The target was ribonuclease P protein component from Effusibacillus, possibly a single domain of it.

Target sequence: MNSIHRLKDNRDFQKVFQKGKSFANRYLVLYHAPNQLDHYRVGFSVSKKVGNAVVRNRVKRYLREAVRAEGPDPSLPVDFVIIARPSSAGLDFDGFRKNLVHLLMKTGYIKKESRVNK

Starting nanobody (VHH) binder, numbered sequentially along the chain: QVQLVETGGGLVQPGGSLRLSCAASGFTFSDGIMGWARQVPGKGLEWVSYILFDGNTYYQDSVKGRFTISRDNAKSTVYLQMNSLKPEDTAVYYCATHYAKGEDGPIEESWGQGTQVTVSS

Predicted structure:
Amino acid sequence: MNSIHRLKDNRDFQKVFQKGKSFANRYLVLYHAPNQLDHYRVGFSVSKKVGNAVVRNRVKRYLREAVRAEGPDPSLPVDFVIIARPSSAGLDFDGFRKNLVHLLMKTGYIKKESRVNK
Amino acid sequence: QVQLVETGGGLVQPGGSLRLSCAASGFTFSDGIMGWARQVPGKGLEWVSYILFDGNTYYQDSVKGRFTISRDNAKSTVYLQMNSLKPEDTAVYYCATHYAKGEDGPIEESWGQGTQVTVSS
């Protein structure tokens, strides 16, 4: 189930934060930077204000599943870091999914709007 | 206006310790990623350590085990405890943050003025 390539290396996180771009909405922050791979990678961070460790692990799981469902082209050479802000504490999966889609559209990594698919 | 104010730099002998502090204002501190970078003479600017919203910490290999980053969200302050200092740690150390300015939009980056750390052999 974990087909998503994870961003794990300390230096790769630093590169995304130092050289990348970012966009926020009320609930999430999306950092993104080019990589030199043939696929995207994603890292996750959840604010401590969201809840205890059990709650934060559930939020990370929701975000992983949202990326699986709504992520960009698997071959995209981009590293992402997705941060759950304190305001996301009450969201369910659909809330995380919708807000991830919003950020991916705003940053141009997915371009389809639902009305275009008619 | 975002402000980051570093304190705690100075001159120290090899093997010594310093604690840097960075007081932050003008943004929602708990939404910020906080970090320390340094400008080492003869090298470019390099990140030293950062701490995420969730309290997870990351360190450059050359300082791991000797430096400890922490944050106190109630005081809007980030710290860098530097132990077992070496001459190669001599640098200007900068506090930096990435923060959301509002509910929607790009993340902003701000830097402090820097504080000199000199480790004299």
């Amino acid at each position: 189930m974990n087909s998503i390539h994870r961003l794990k290396d300390n230096r790769d996180f630093q590169k995304v934060f130092q050289k990348g771009k970012s966009f926020a909405n009320r609930y999430l922050v999306l950092y993104h930077a080019p990589n030199q791979l043939d696929h995207y990678r994603v890292g996750f961070s959840v604010s401590k204000k969201v809840g205890n460790a059990v709650v934060r692990n559930r939020v990370k799981r929701y975000l992983r599943e949202a990326v699986r469902a709504e992520g960009p082209d698997p071959s995209l050479p981009v590293d992402f870091v997705i941060i759950a802000r304190p305001s996301s504490a009450g969201l369910d999966f659909d809330g995380f999914r919708k807000n991830l889609v919003h950020l991916l559209m705003k940053t141009g990594y997915i371009k389809k709007e639902s009305r275009v698919n008619k | 206006q975002v402000q980051l104010v570093e304190t705690g730099g100075g001159l120290v002998q090899p093997g010594g310790s310093l604690r840097l502090s960075c007081a932050a204002s003008g943004f929602t501190f708990s939404d910020g990623i906080m970090g320390w970078a340094r400008q080492v003479p003869g090298k470019g600017l390099e990140w030293v350590s950062y701490i995420l919203f969730d309290g997870n910490t990351y360190y450059q290999d050359s300082v791991k085990g000797r430096f400890t980053i922490s944050r106190d969200n109630a005081k809007s302050t980030v710290y860098l405890q530097m132990n077992s200092l070496k001459p190669e740690d001599t640098a200007v150390y900068y506090c930096a943050t990435h923060y959301a300015k509002g509910e929607d939009g790009p993340i902003e980056e701000s830097w402090g003025q820097g504080t000199q750390v000199t480790v004299s052999s």

All structures and outcomes described here were computed, and none was measured.

## Round 1: position 105

The first change was G to R at position 105, in the binder's CDR3, where glycine formed a backbone-to-backbone hydrogen bond with target A24. Carrying it, the binder was predicted to bind worse than the starting design, which remained the reference. The variant could not be placed reliably on the target, so its contacts were unknown. A long side chain may have been hard to accommodate where the backbones met.

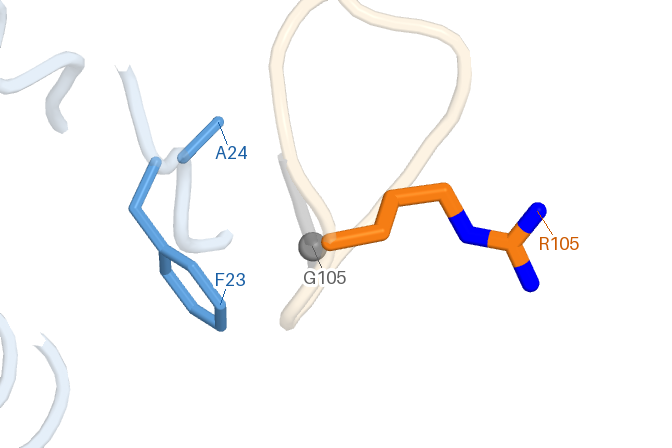
G to R at position 105 near target F23 and A24, with the old side chain gray, the new one orange and target residues blue. Throughout, dashed lines are the polar contacts of just the one model drawn; some don't hold up in repeat predictions, and the text doesn't count them.

## Round 2: position 104

D to E at position 104, in CDR3, replaced an aspartate that only grazed target A24, N25 and H102. The change was predicted to favor binding and entered the reference. Glutamate lay against target F23 and H102 and formed a salt bridge with K106. Its extra methylene probably brought the same negative charge within reach of the lysine.

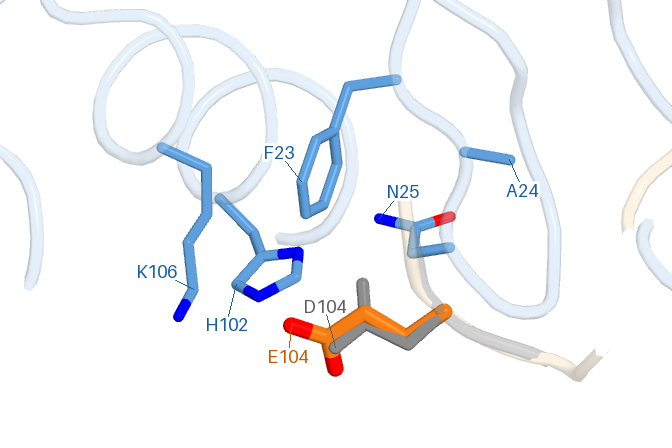
D to E at position 104, with target F23, H102 and K106.

## Round 3: position 50

Y to D at position 50, in CDR2, removed a ring that rested on target Q14 and F17. Relative to the reference, predicted binding deteriorated, and tyrosine was kept. Aspartate scarcely reached F17, which also lost contact with binder I33. A short, charged side chain probably covered this aromatic patch poorly, and a new hydrogen bond from binder E104 to target H102 did not compensate.

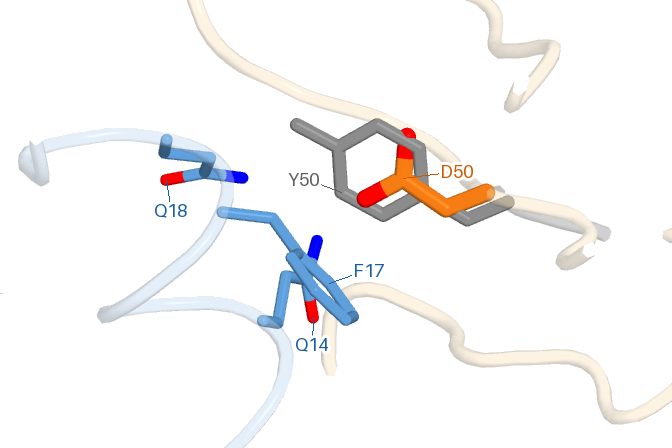
Y to D at position 50, with target Q14, F17 and Q18.

## Round 4: position 105

G to S at position 105 added a small side chain to the residue paired with the backbone of target A24. With serine, the binder was expected to bind less well than the reference, so glycine stayed. The hydrogen bond survived, leaving the result unexplained by contacts. The loop may have needed a backbone conformation that glycine adopts most easily.

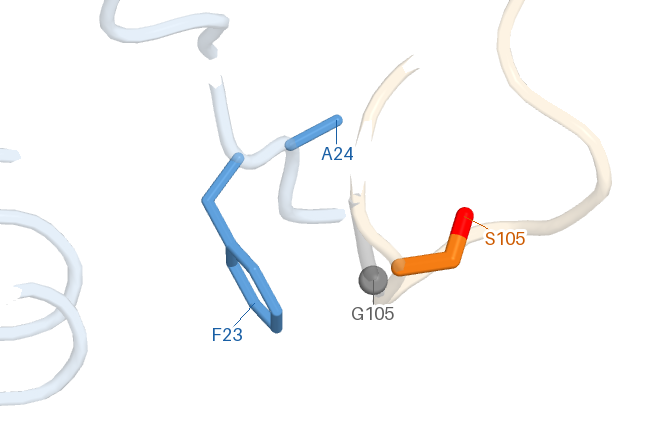
G to S at position 105, with target F23 and A24.

## Round 5: position 52

L to W at position 52 enlarged a CDR2 residue that contacted target F17. The change was roughly neutral for predicted binding and was not adopted. Tryptophan retained F17 and extended to target V81 and I83, while binder H98 also met F17. The site apparently had room for a larger hydrophobic group but gained little from it.

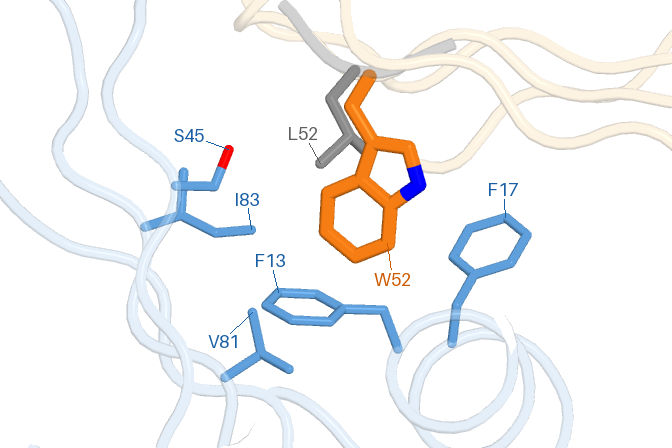
L to W at position 52, with target F17, V81 and I83.

## Round 6: position 54

D to Q at position 54, in CDR2, replaced an aspartate that hydrogen-bonded to target S45 and touched V46. Computed binding declined against the reference, which kept aspartate. No dependable bound arrangement emerged, so contacts offered no explanation. Glutamine's greater length or lack of charge may have suited the site poorly.

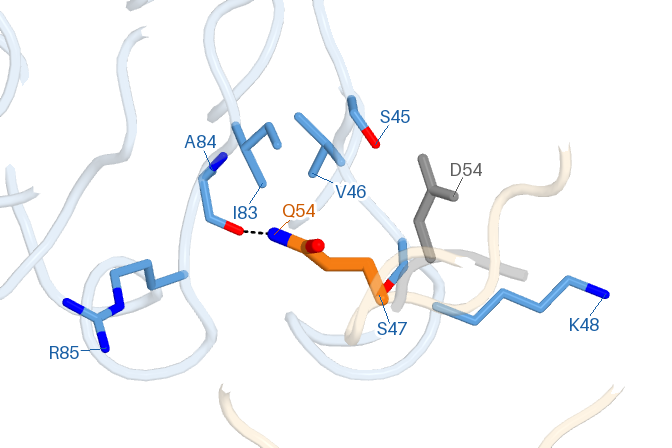
D to Q at position 54, with target S45, V46 and S47.

## Round 7: position 107

I to L at position 107 altered a CDR3 side chain lying against target S22 and V29. The resulting binder was predicted to bind better and became the reference. Leucine kept those contacts and added target Y31. Elsewhere, binder F53 gained target R85, and binder Y58 gained target F17 as binder I33 lost it. Branching one carbon farther from the backbone probably fitted the face of the target's sheet better.

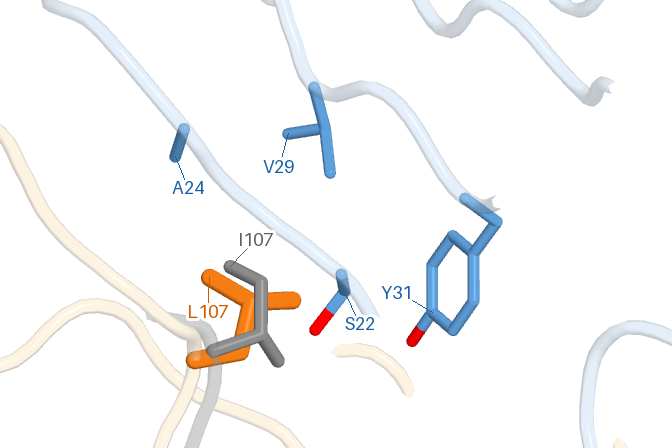
I to L at position 107, with target S22, V29 and Y31.

## Round 8: position 50

Y to F at position 50 removed the hydroxyl from a ring that, in the current reference, contacted target F17 and Q18. This was favorable for predicted binding and was carried forward. Phenylalanine touched target Q14 as well as F17 and Q18. Together with the aspartate result, this suggested that the helix surface preferred a nonpolar ring and had no need of the hydroxyl.

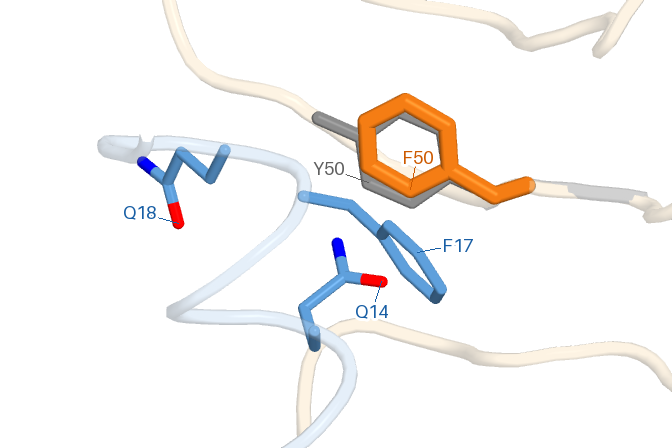
Y to F at position 50, with target Q14, F17 and Q18.

## Round 9: position 107

L to I at position 107 restored the original residue in place of a leucine contacting target S22, V29 and Y31. Predicted binding fell far below that of the reference, and leucine was retained. Isoleucine touched target S22, A24 and V29 and made a backbone hydrogen bond with S22, but missed Y31. As in round 7, reaching Y31 appeared to matter.

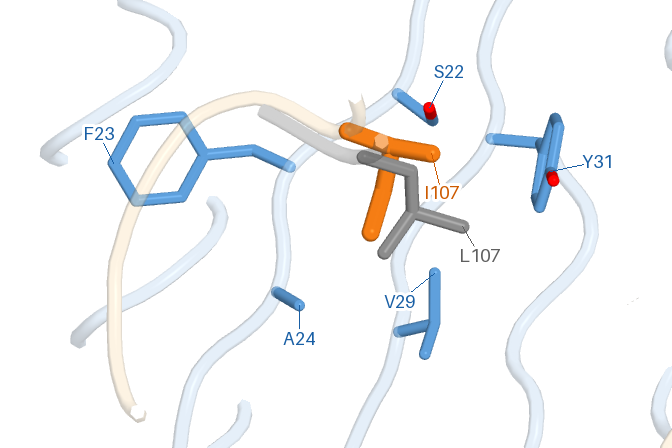
L to I at position 107, with target S22, A24, V29 and Y31.

## Round 10: position 54

D to F at position 54 put an aromatic ring in place of the carboxylate bonded to target S45. This binder was expected to bind worse than the reference and was set aside. Phenylalanine lay against target K49 and P86. Binder N56 took up a hydrogen bond to S45 and binder L52 reached target I83, but binder F53 lost target S47. Considering glutamine too, a short acidic residue seemed best suited to this lysine-rich neighborhood.

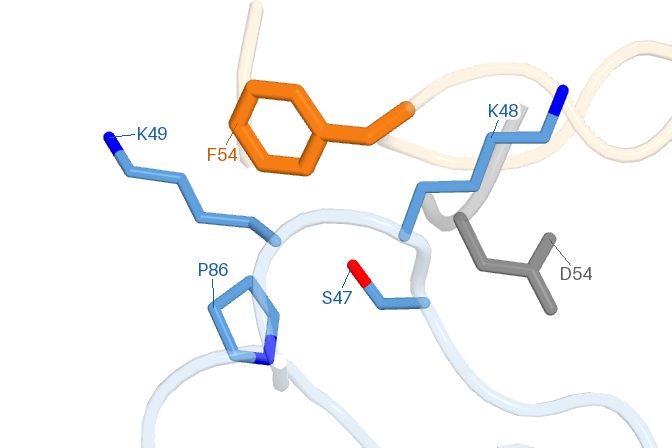
D to F at position 54, with target S47, K48, K49 and P86 and the old binder superimposed on the new pose.

## Round 11: position 53

F to Y at position 53 added a hydroxyl to a CDR2 ring seated against target S47, I83 and R85. The change was about neutral for computed binding, and phenylalanine stayed. Tyrosine preserved these contacts and added target P86. The shared ring probably supplied most of the interaction.

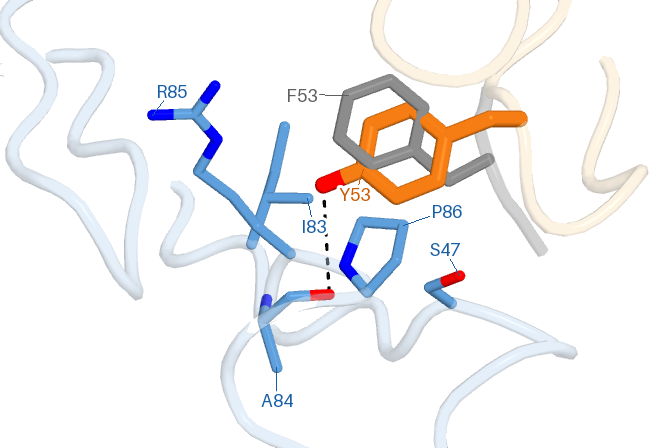
F to Y at position 53, with target S47, I83, R85 and P86.

## Round 12: position 100

A to L at position 100 lengthened a CDR3 residue in marginal contact with target R85. Predicted binding remained about level with the reference, which kept alanine. Leucine reached target A24 and binder D54 met target S47, but binder E103 lost its backbone hydrogen bond with target R26. The gains and the loss may have canceled.

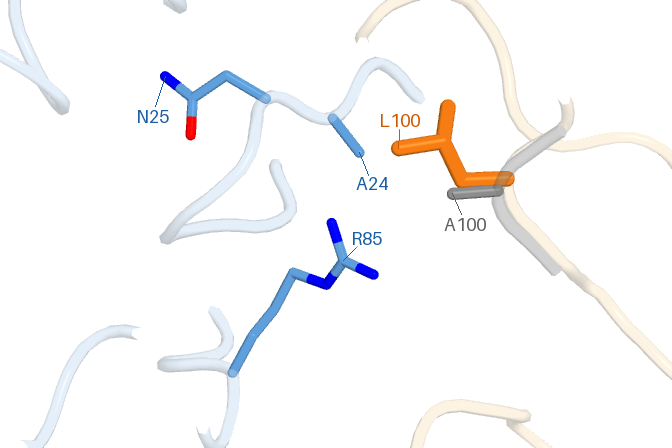
A to L at position 100, with target A24, N25 and R85.

## Round 13: position 106

P to G at position 106, in CDR3, removed a ring resting on target F23. Carrying glycine, the binder was predicted to bind far worse than the reference, so proline remained. Glycine only brushed target S22 and F23, although the backbone of binder Q60 gained a hydrogen bond to target Q14. Proline probably both covered F23 and stiffened the loop.

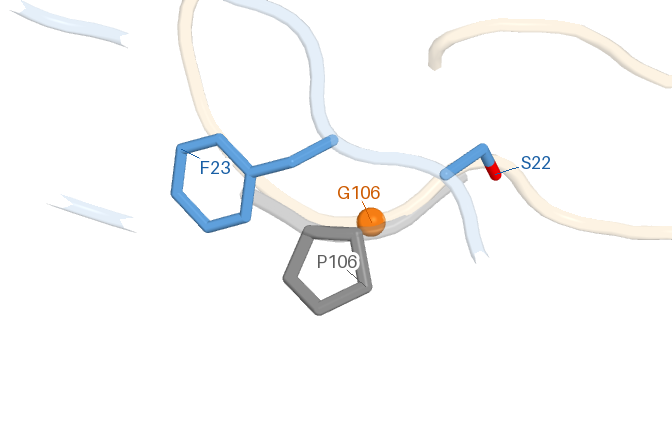
P to G at position 106, with target S22 and F23.

## Round 14: position 107

L to T at position 107 placed a smaller, polar residue where leucine met target S22, V29 and Y31. The change was strongly unfavorable for predicted binding and was dropped. Threonine touched and hydrogen-bonded to S22 but reached neither V29 nor Y31, while binder I33 regained target F17. The polar bond seemed a poor exchange for hydrophobic coverage.

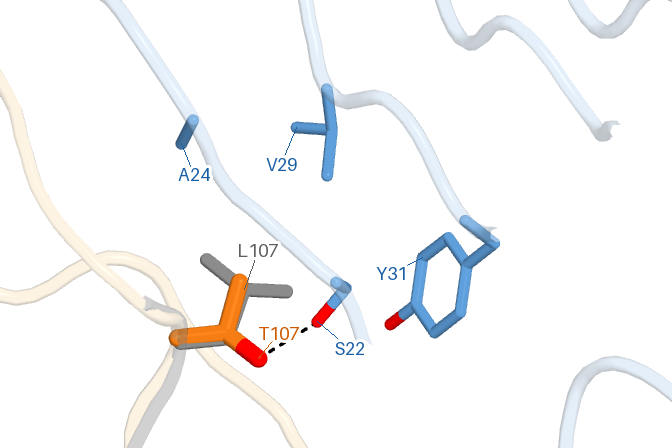
L to T at position 107, with target S22, V29 and Y31.

## Round 15: position 107

L to F at position 107 offered a larger, aromatic side chain to the same target residues, S22, V29 and Y31. Relative to the reference, modelled binding deteriorated sharply, and leucine again stayed. Phenylalanine contacted target A24 and V29, and its backbone bonded to S22, but both it and binder H98 lacked packing against Y31. Binder D54 and E103 gained side contacts with target S47 and R26, respectively. Shape apparently mattered more here than hydrophobic bulk.

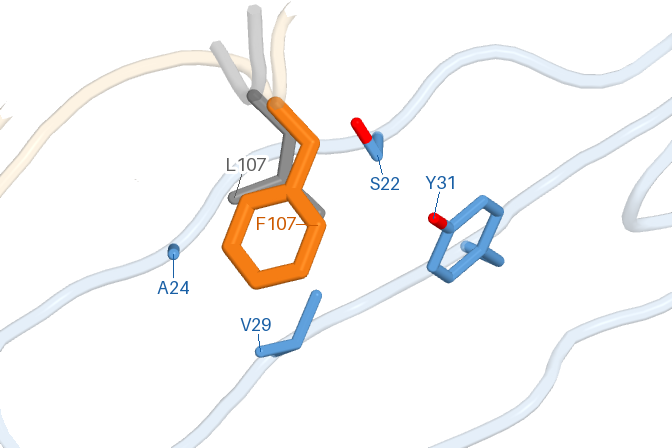
L to F at position 107, with target S22, A24, V29 and Y31.

## Round 16: position 105

G to I at position 105 introduced a branched side chain at the backbone pairing with target A24. The binder was then expected to bind much worse than the reference, and glycine was kept. The A24 bond persisted and binder E104 also paired with A24, but binder E103 lost its backbone bond to target R26. As with arginine and serine, a side chain here probably strained or crowded the loop.

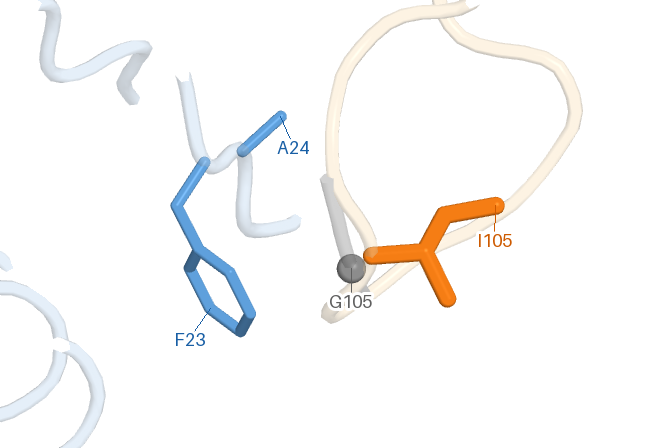
G to I at position 105, with target F23 and A24.

## Round 17: position 58

Y to H at position 58 altered a CDR2 ring that contacted target N10, F13 and F17. The change was unfavorable for predicted binding and was not retained. Histidine hydrogen-bonded to N10 and kept F13 but lost F17. The smaller, more polar ring probably covered the target's phenylalanines less well.

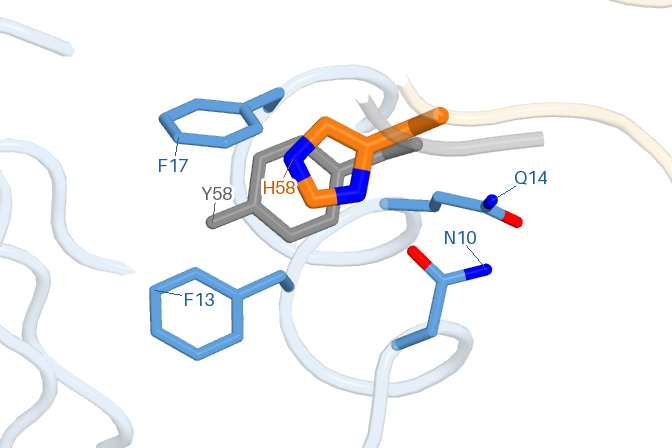
Y to H at position 58, with target N10, F13 and F17.

## Final design and target preferences

The best design came from round 8 and combined D to E at position 104, I to L at position 107 and Y to F at position 50. It was predicted to bind far better than the starting design, with moderate confidence in the modelled interface.

Final sequence: QVQLVETGGGLVQPGGSLRLSCAASGFTFSDGIMGWARQVPGKGLEWVSFILFDGNTYYQDSVKGRFTISRDNAKSTVYLQMNSLKPEDTAVYYCATHYAKGEEGPLEESWGQGTQVTVSS

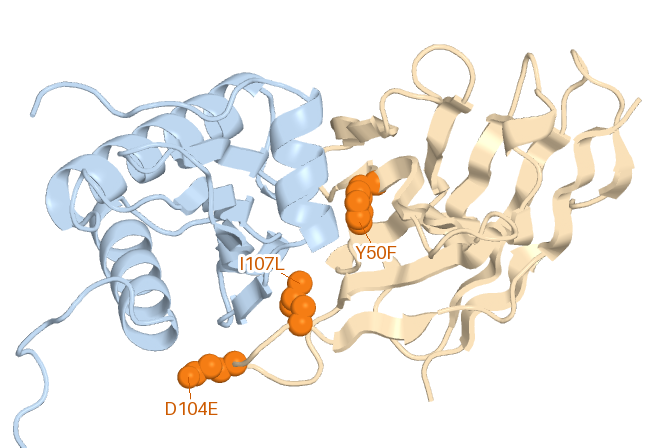
The final complex, with the target pale blue, the binder pale orange and side chains differing from the start as orange spheres.

The predictions favored a CDR3 running along target S22 to R26, held by backbone bonds from binder E103 and G105. They favored an acid long enough to reach target K106 at position 104, glycine at 105, proline against target F23 at 106, and leucine at 107. Of the residues tried at 107, only leucine reached target Y31, which binder H98 also engaged.

In CDR2, the predictions favored phenylalanine at 50 and tyrosine at 58 over the target helix bearing F13 and F17, and aspartate at 54 beside target S45. Hydrophobic residues at 52 and 53 completed this surface, but enlarging them, or position 100, brought no clear gain. The changes to avoid, on these predictions, were side chains at 105, loss of proline at 106, β-branched or aromatic residues at 107, smaller polar residues at 50 or 58, and longer uncharged residues at 54.